# Mutating a nanobody against a YafQ family toxin

The target is a type II toxin-antitoxin system YafQ family toxin from Actinomycetota.

Target sequence: MLLPEYTPAFARDIKKLQKKRVNLEHLKSVTELILENSPDSMEELRRRHRMHTLKGNWAGAKECHVANAGDWLLIWRTSKTHAYFLRTGTHDDLF

Starting nanobody, numbered sequentially along the chain: QVQLVESGGGLVQPGRSLRLSCAASGYDLSDRSMAWYRQAPGKQRELVASILSADLTYYADSVKGRFTISRDNGKNTVYLQMNSLKPEDTAVYYCNVGIGQYWGQGTQVTVSS

This is the structural model for those sequences.
Amino acid sequence: MLLPEYTPAFARDIKKLQKKRVNLEHLKSVTELILENSPDSMEELRRRHRMHTLKGNWAGAKECHVANAGDWLLIWRTSKTHAYFLRTGTHDDLF
Amino acid sequence: QVQLVESGGGLVQPGRSLRLSCAASGYDLSDRSMAWYRQAPGKQRELVASILSADLTYYADSVKGRFTISRDNGKNTVYLQMNSLKPEDTAVYYCNVGIGQYWGQGTQVTVSS
């Protein structure tokens, strides 16, 4: 199980979602899959959340879709011991 | 200068509760994650719980359903409510900010008959 770390930018993204009264349960579920970091959790991220590796300025970071519908993305990096949650929000907010 | 001060530890009987506090100075916790770690004698330090917001908390499997992490940004403080304590919860509990960047001095929790 990876240890979670959150960037200041991610924390600000969360406050923004909370001000809009967005239900964070989907995000919590996805972050729990990332922290579990098992073959099964990674397969669920690929299949249900369209996880993929970013390129360019985000090289080495991963992205997924938080929910089945809508425009809600999560960007993170991992090490052997930690998951670093970088950003979350709409495509226009992040790019 | 960043300081983290843990308090609320003590000696309690199994099944009882304790509430730990971690007060920060020199560092605004508002946009930062906080975590509780513990270290039992002869063991490595382990994560107990972490919090970014009321809706984003994580717990070690050994404490799920018994422990609750929370924060009060107005007091620049994070809490750990520990219910249904067991002898295996005996440890020094540490407050942490960042990826191990800042640590408190720790508070002892002893669960024993």

All structures here are computed, as is every verdict on whether a mutation helps binding; nothing is measured.

## S to D at position 53

Binder S53, in the CDR2 loop, hydrogen-bonds to Q18 on a target helix. Can negatively charged aspartate take over?

Result: The candidate ranks worse than the starting design, which remains the current lead. The model cannot place it reliably on the target. Aspartate can accept hydrogen bonds, but it may be a poor substitute for a small, neutral hydroxyl here.

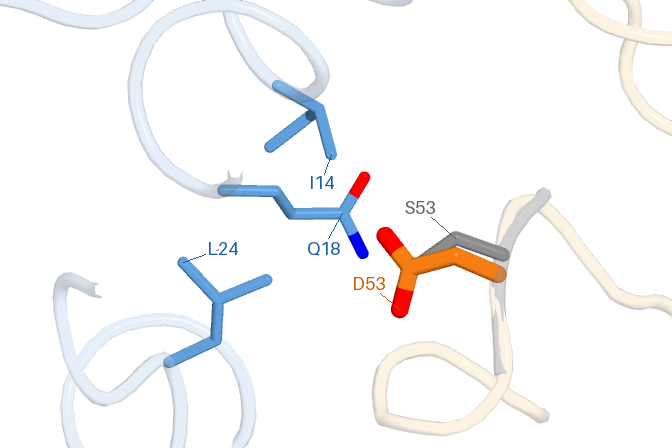
S to D at position 53 near target I14, Q18 and L24, with the old side chain gray, the new one orange and target residues blue. These views use one predicted model apiece and draw its polar contacts as dashes; only those that persist from model to model count as bonds in the text.

## S to D at position 33

In CDR1, binder S33 rests against Y6 on a target strand. What does aspartate do in its place?

Result: The predicted effect is negative, and no dependable binding arrangement emerges. One possible reason is the cost of drawing a charged group out of water to sit beside an aromatic ring.

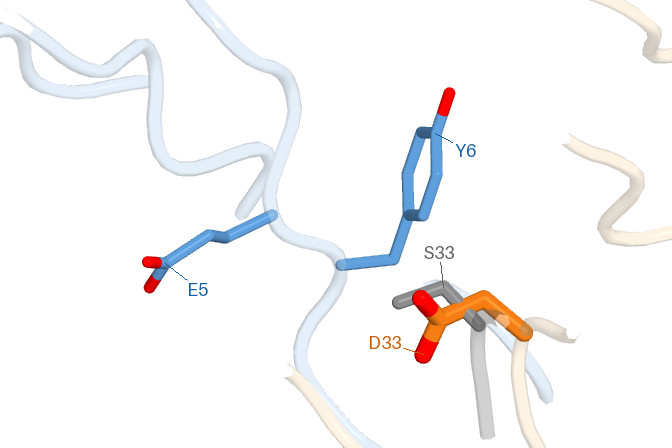
S to D at position 33, with target E5 and Y6.

## D to S at position 55

Binder D55, in CDR2, leans on L24 in a target loop. Does trading its charge for a serine hydroxyl matter?

Result: The candidate ranks about the same, so the current lead stays. S55 still touches L24, suggesting that this contact needs no charge. Elsewhere, binder S53 loses its hydrogen bond to target Q18, and binder Y58 its contact with target E32.

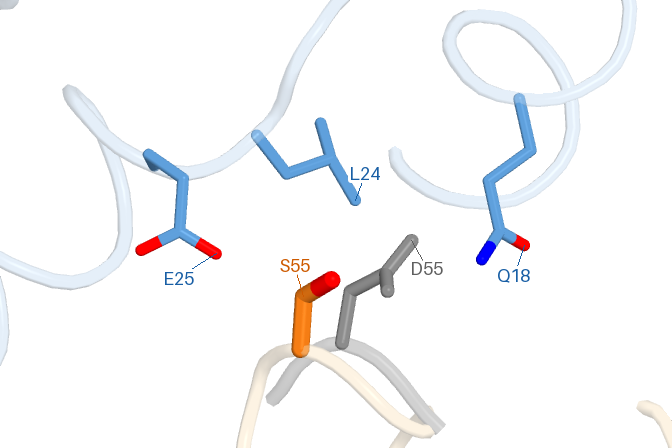
D to S at position 55, with target Q18, L24 and E25.

## S to Y at position 33

Binder S33 offers only a small surface to target Y6. What if tyrosine puts a ring there?

Result: This candidate is less likely to bind, by the model, and its placement is uncertain. Aromatic rings often pair well, but this spot may lack room for one.

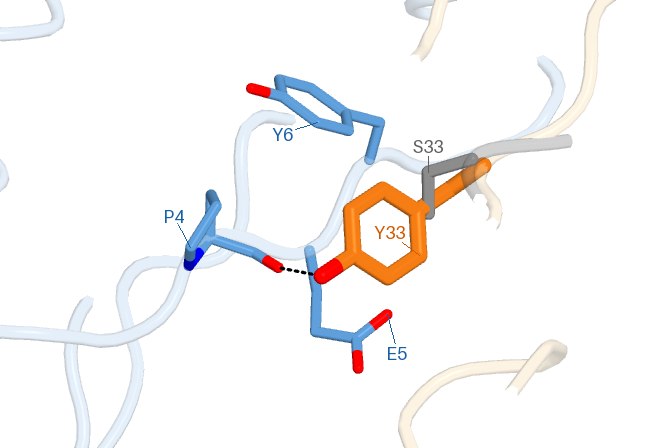
S to Y at position 33, with target P4, E5 and Y6.

## D to E at position 31

Binder D31, in CDR1, forms a salt bridge with K15 on a target helix. How does the longer glutamate compare?

Result: The predicted effect is neutral, and the current lead keeps D31. E31 makes the same salt bridge, probably because the flexible lysine can meet an acid of either length.

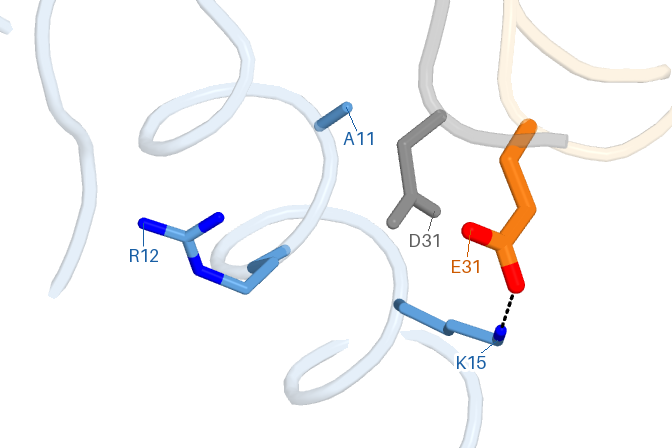
D to E at position 31, with target A11, R12 and K15.

## S to E at position 53

Binder S53 reaches target Q18 with a short side chain. What happens with glutamate, which is longer and charged?

Result: The candidate ranks worse, with no trustworthy model of the complex. As with aspartate, added size or charge may fit poorly against this helix.

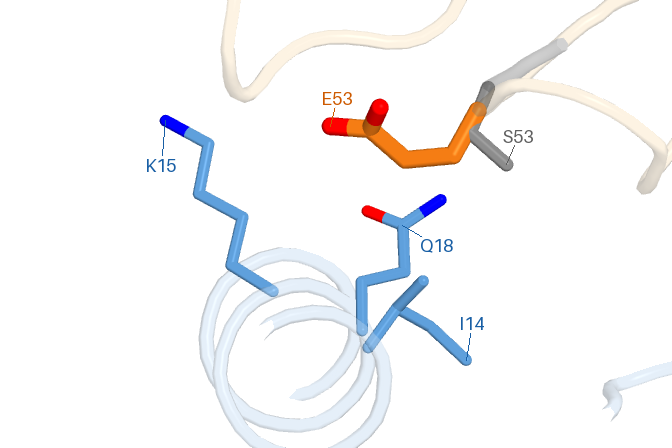
S to E at position 53, with target I14, K15 and Q18.

## A to G at position 54

Binder A54 sits in CDR2 without any consistent target contact. Does removing its methyl group make a difference?

Result: Binding becomes less likely, by the model, and the nanobody has no clear position on the target. Contacts do not explain this. Glycine frees the backbone, so it may loosen a loop whose other residues do touch the target.

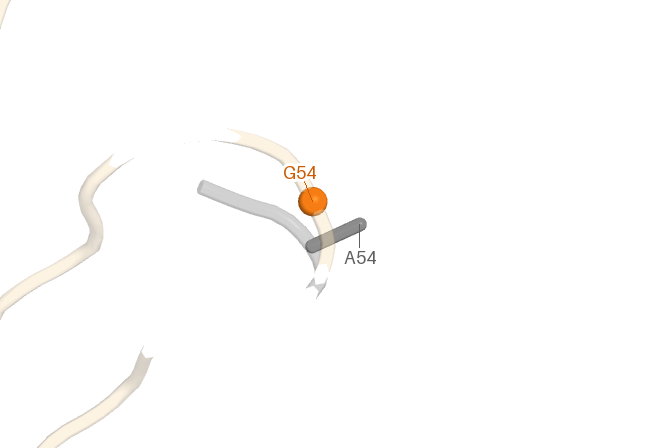
A to G at position 54, with no target residue close enough to be drawn.

## S to G at position 53

Glycine removes the hydroxyl that binder S53 presents to target Q18. How does this position respond to having no side chain?

Result: The predicted effect is negative, and the model settles on no reliable complex. Excess bulk cannot explain this loss. Together with the acidic variants, it suggests that serine's small, neutral side chain suits the contact or the loop's shape.

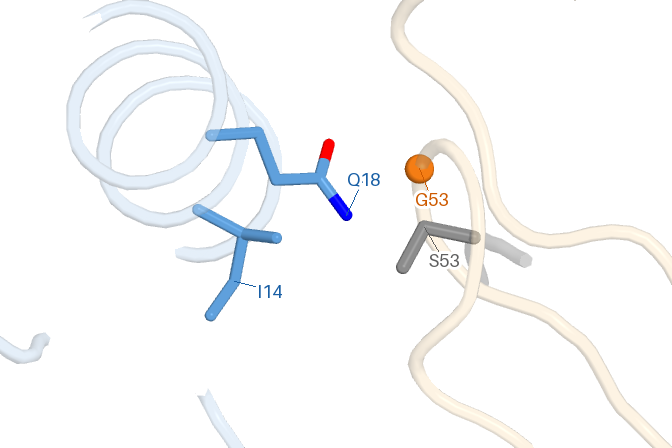
S to G at position 53, with target I14 and Q18.

## Y to R at position 58

Binder Y58, in CDR2, nestles against target Y6 and the helix residues T31, E32 and L35, and hydrogen-bonds to T31. Can arginine fill that role?

Result: The candidate ranks worse and cannot be positioned with confidence. Arginine could in principle pair with E32, but its long, flexible chain probably fills this partly hydrophobic patch less well than a ring.

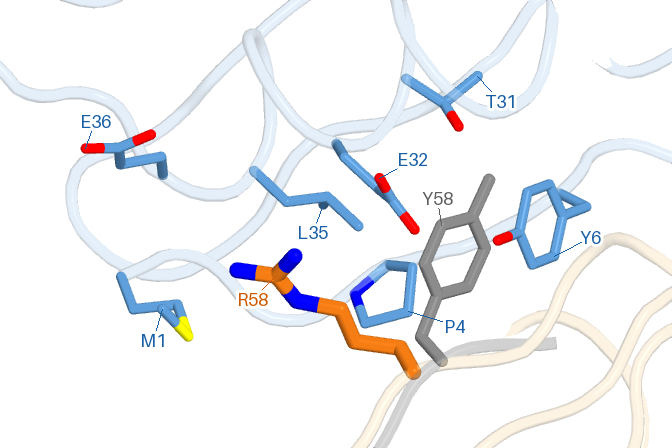
Y to R at position 58, with target M1, P4, Y6, T31, E32, L35 and E36.

## G to L at position 98

Binder G98, in CDR3, only grazes E5 on a target strand. What does a leucine side chain change?

Result: The model rates this candidate less likely to bind and leaves its placement unresolved. Leucine may crowd the acidic E5, or the loop may need a backbone shape that glycine adopts more easily.

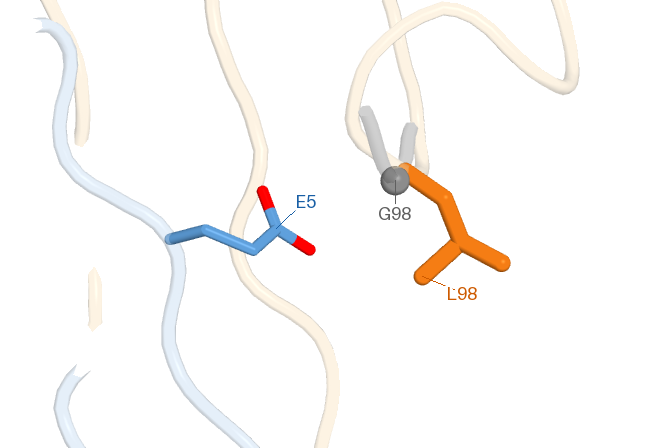
G to L at position 98 beside target E5, with the variant laid onto the earlier design's pose.

## L to N at position 52

Binder L52, in CDR2, lies against target Y6, F10 and A11. Can asparagine, similar in size but polar, stand in?

Result: The predicted effect is negative, and no convincing complex forms in the model. This largely hydrophobic surface probably offers an amide too little to repay the loss of its hydrogen bonds to water.

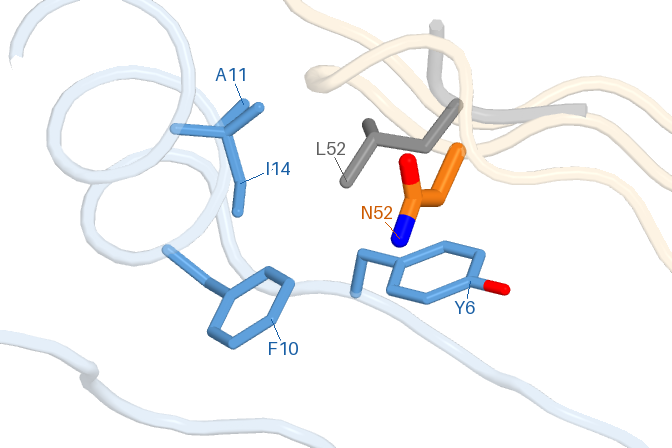
L to N at position 52 near target Y6, F10, A11 and I14, with the variant laid onto the earlier design's pose.

## R to Y at position 32

Binder R32, in CDR1, makes only glancing contact with P8 on a target helix. How does tyrosine fare there?

Result: The candidate ranks better and becomes the current lead, carrying Y32 forward. Y32 settles against P8, and binder S30 gains a hydrogen bond to target K15. Aromatic rings make good partners for proline, which may explain the gain. Removing a positive charge near a helix bearing R12 and K15 could also help.

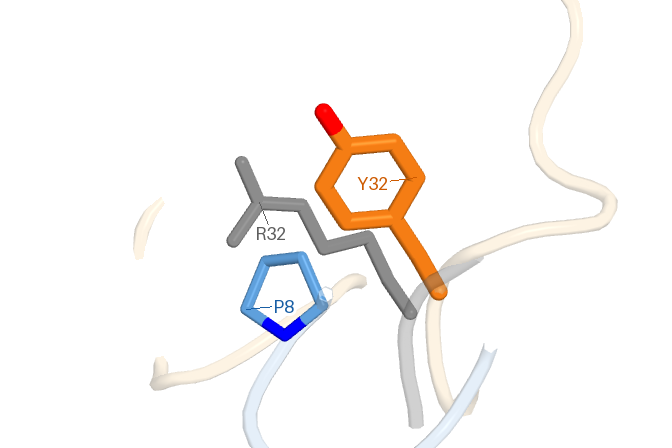
R to Y at position 32, with target P8.

## D to G at position 31

In the current lead, binder D31 still pairs with target K15. What follows when glycine replaces it?

Result: This candidate is less likely to bind, by the model, and its binding arrangement is unclear. Since glutamate is tolerated, the lost salt bridge is a plausible cause, although glycine may also loosen CDR1.

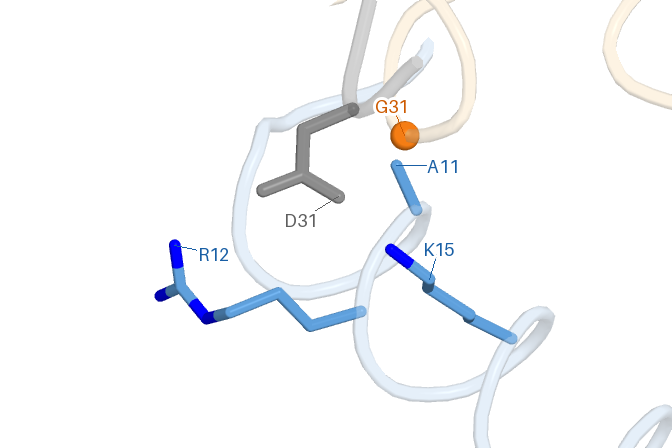
D to G at position 31, with target A11, R12 and K15.

## S to D at position 53, alongside Y32

With Y32 in place, binder S53 merely brushes target I14 and Q18. How does aspartate behave in this setting?

Result: It ranks worse than the current lead. This time D53 does hydrogen-bond to Q18, and binder framework residue L47 gains contact with target P4. Those gains do not account for the outcome. Placing a charge near hydrophobic I14 may cost more than the hydrogen bond returns.

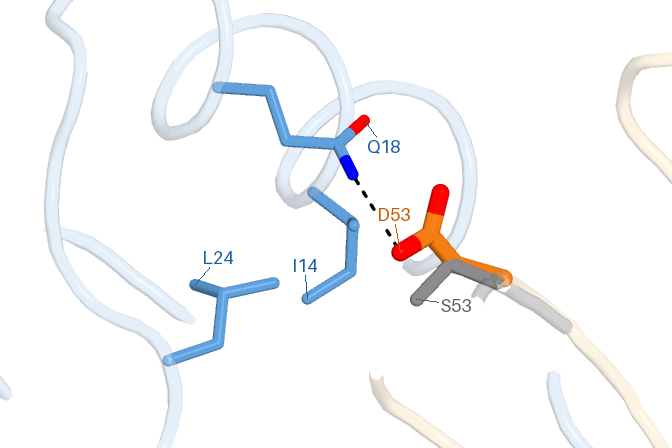
S to D at position 53, with target I14, Q18 and L24.

## G to R at position 100

Binder G100, in CDR3, has no lasting contact with the target. What does a large, positively charged arginine do here?

Result: The predicted effect is strongly positive, and this candidate, with Y32 and R100, becomes the current lead. R100 makes no lasting target contact either. Its neighbor I99, however, gains a backbone hydrogen bond to target E5 and a contact with target T7. The benefit therefore looks indirect: replacing glycine may hold CDR3 in a shape that meets the target strand. Whether the charge matters is unresolved.

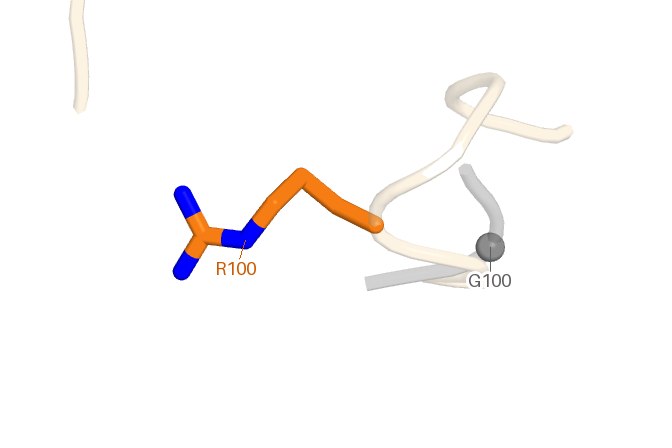
G to R at position 100, with no target residue close enough to be drawn.

## S to A at position 33

Binder S33 still sits against target Y6. Alanine stays small but drops the hydroxyl, so how does it compare?

Result: The candidate ranks worse, and the current lead keeps serine. A33 still touches Y6, so the contacts do not explain the drop. With aspartate and tyrosine also ranking worse, the position appears to favor a small, uncharged, polar side chain.

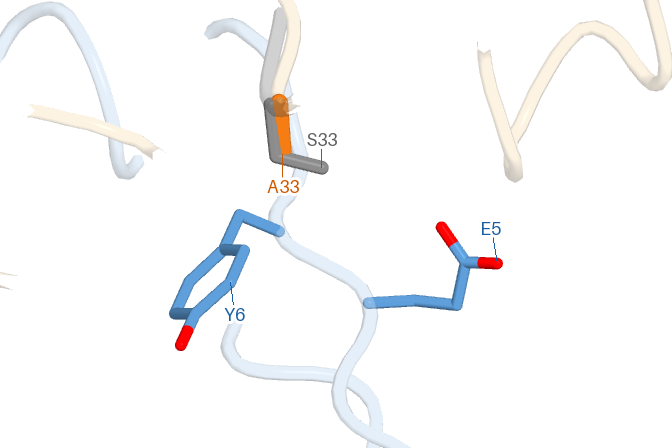
S to A at position 33, with target E5 and Y6.

## Y to H at position 58

In the current lead, binder Y58 touches target Y6, E32 and L35 and hydrogen-bonds to T31. What does histidine's smaller, more polar ring do?

Result: This candidate is more likely to bind, by the model, and becomes the current lead. H58 hydrogen-bonds to both Y6 and T31 while fitting against T31, E32 and L35. Binder framework residue Y37 also regains contact with target L3. Unlike arginine, histidine keeps a flat ring, and its nitrogens seem well placed for the nearby hydroxyls.

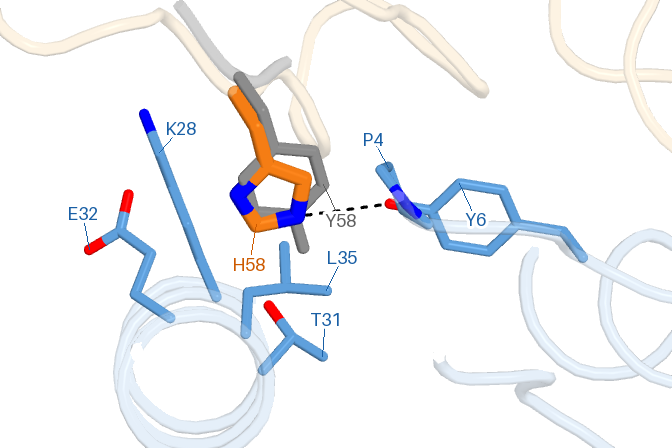
Y to H at position 58, with target P4, Y6, K28, T31, E32 and L35.

## The final design

The best design overall carries R to Y at position 32, G to R at position 100 and Y to H at position 58. It ranks far better than the start, though its predicted interface is only moderately confident.

Final sequence: QVQLVESGGGLVQPGRSLRLSCAASGYDLSDYSMAWYRQAPGKQRELVASILSADLTHYADSVKGRFTISRDNGKNTVYLQMNSLKPEDTAVYYCNVGIRQYWGQGTQVTVSS

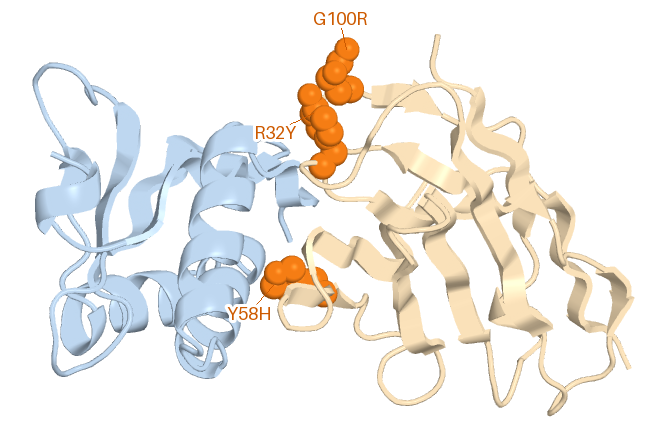
The final complex, with the target pale blue, the binder pale orange and the side chains that differ from the start shown as orange spheres.

## What this target wants from a binder

The predictions favor a binder that covers target Y6 and the adjoining helices, largely through CDR2. Hydrophobic L52 meets target Y6, F10 and A11, while L56, never mutated here, meets Y6, F10, I14 and K28. Position 58 does best with a compact ring that can hydrogen-bond to target Y6 and T31. Serine is preferred at 53, facing target Q18, whereas 55 accepts aspartate or serine.

In CDR1, the model favors an acid at 31, where D31 finally pairs with target R12 and K15. It also favors tyrosine at 32 against target P8, and serine at 33 beside target Y6.

Along the target strand, binder Y37 and L47 supply hydrophobic contact with L3, and L47 also with P4. The I99 backbone and Q101 of CDR3 hydrogen-bond to target E5. Arginine is strongly favored over glycine at binder position 100, apparently through an indirect effect.

The predictions argue against glycine at binder positions 31, 53 and 54, acids at 33 and 53, tyrosine or alanine at 33, asparagine at 52, arginine at 58 and leucine at 98. They favor matching each side chain to its surroundings, since an added hydrogen bond alone does not ensure a better-ranked design.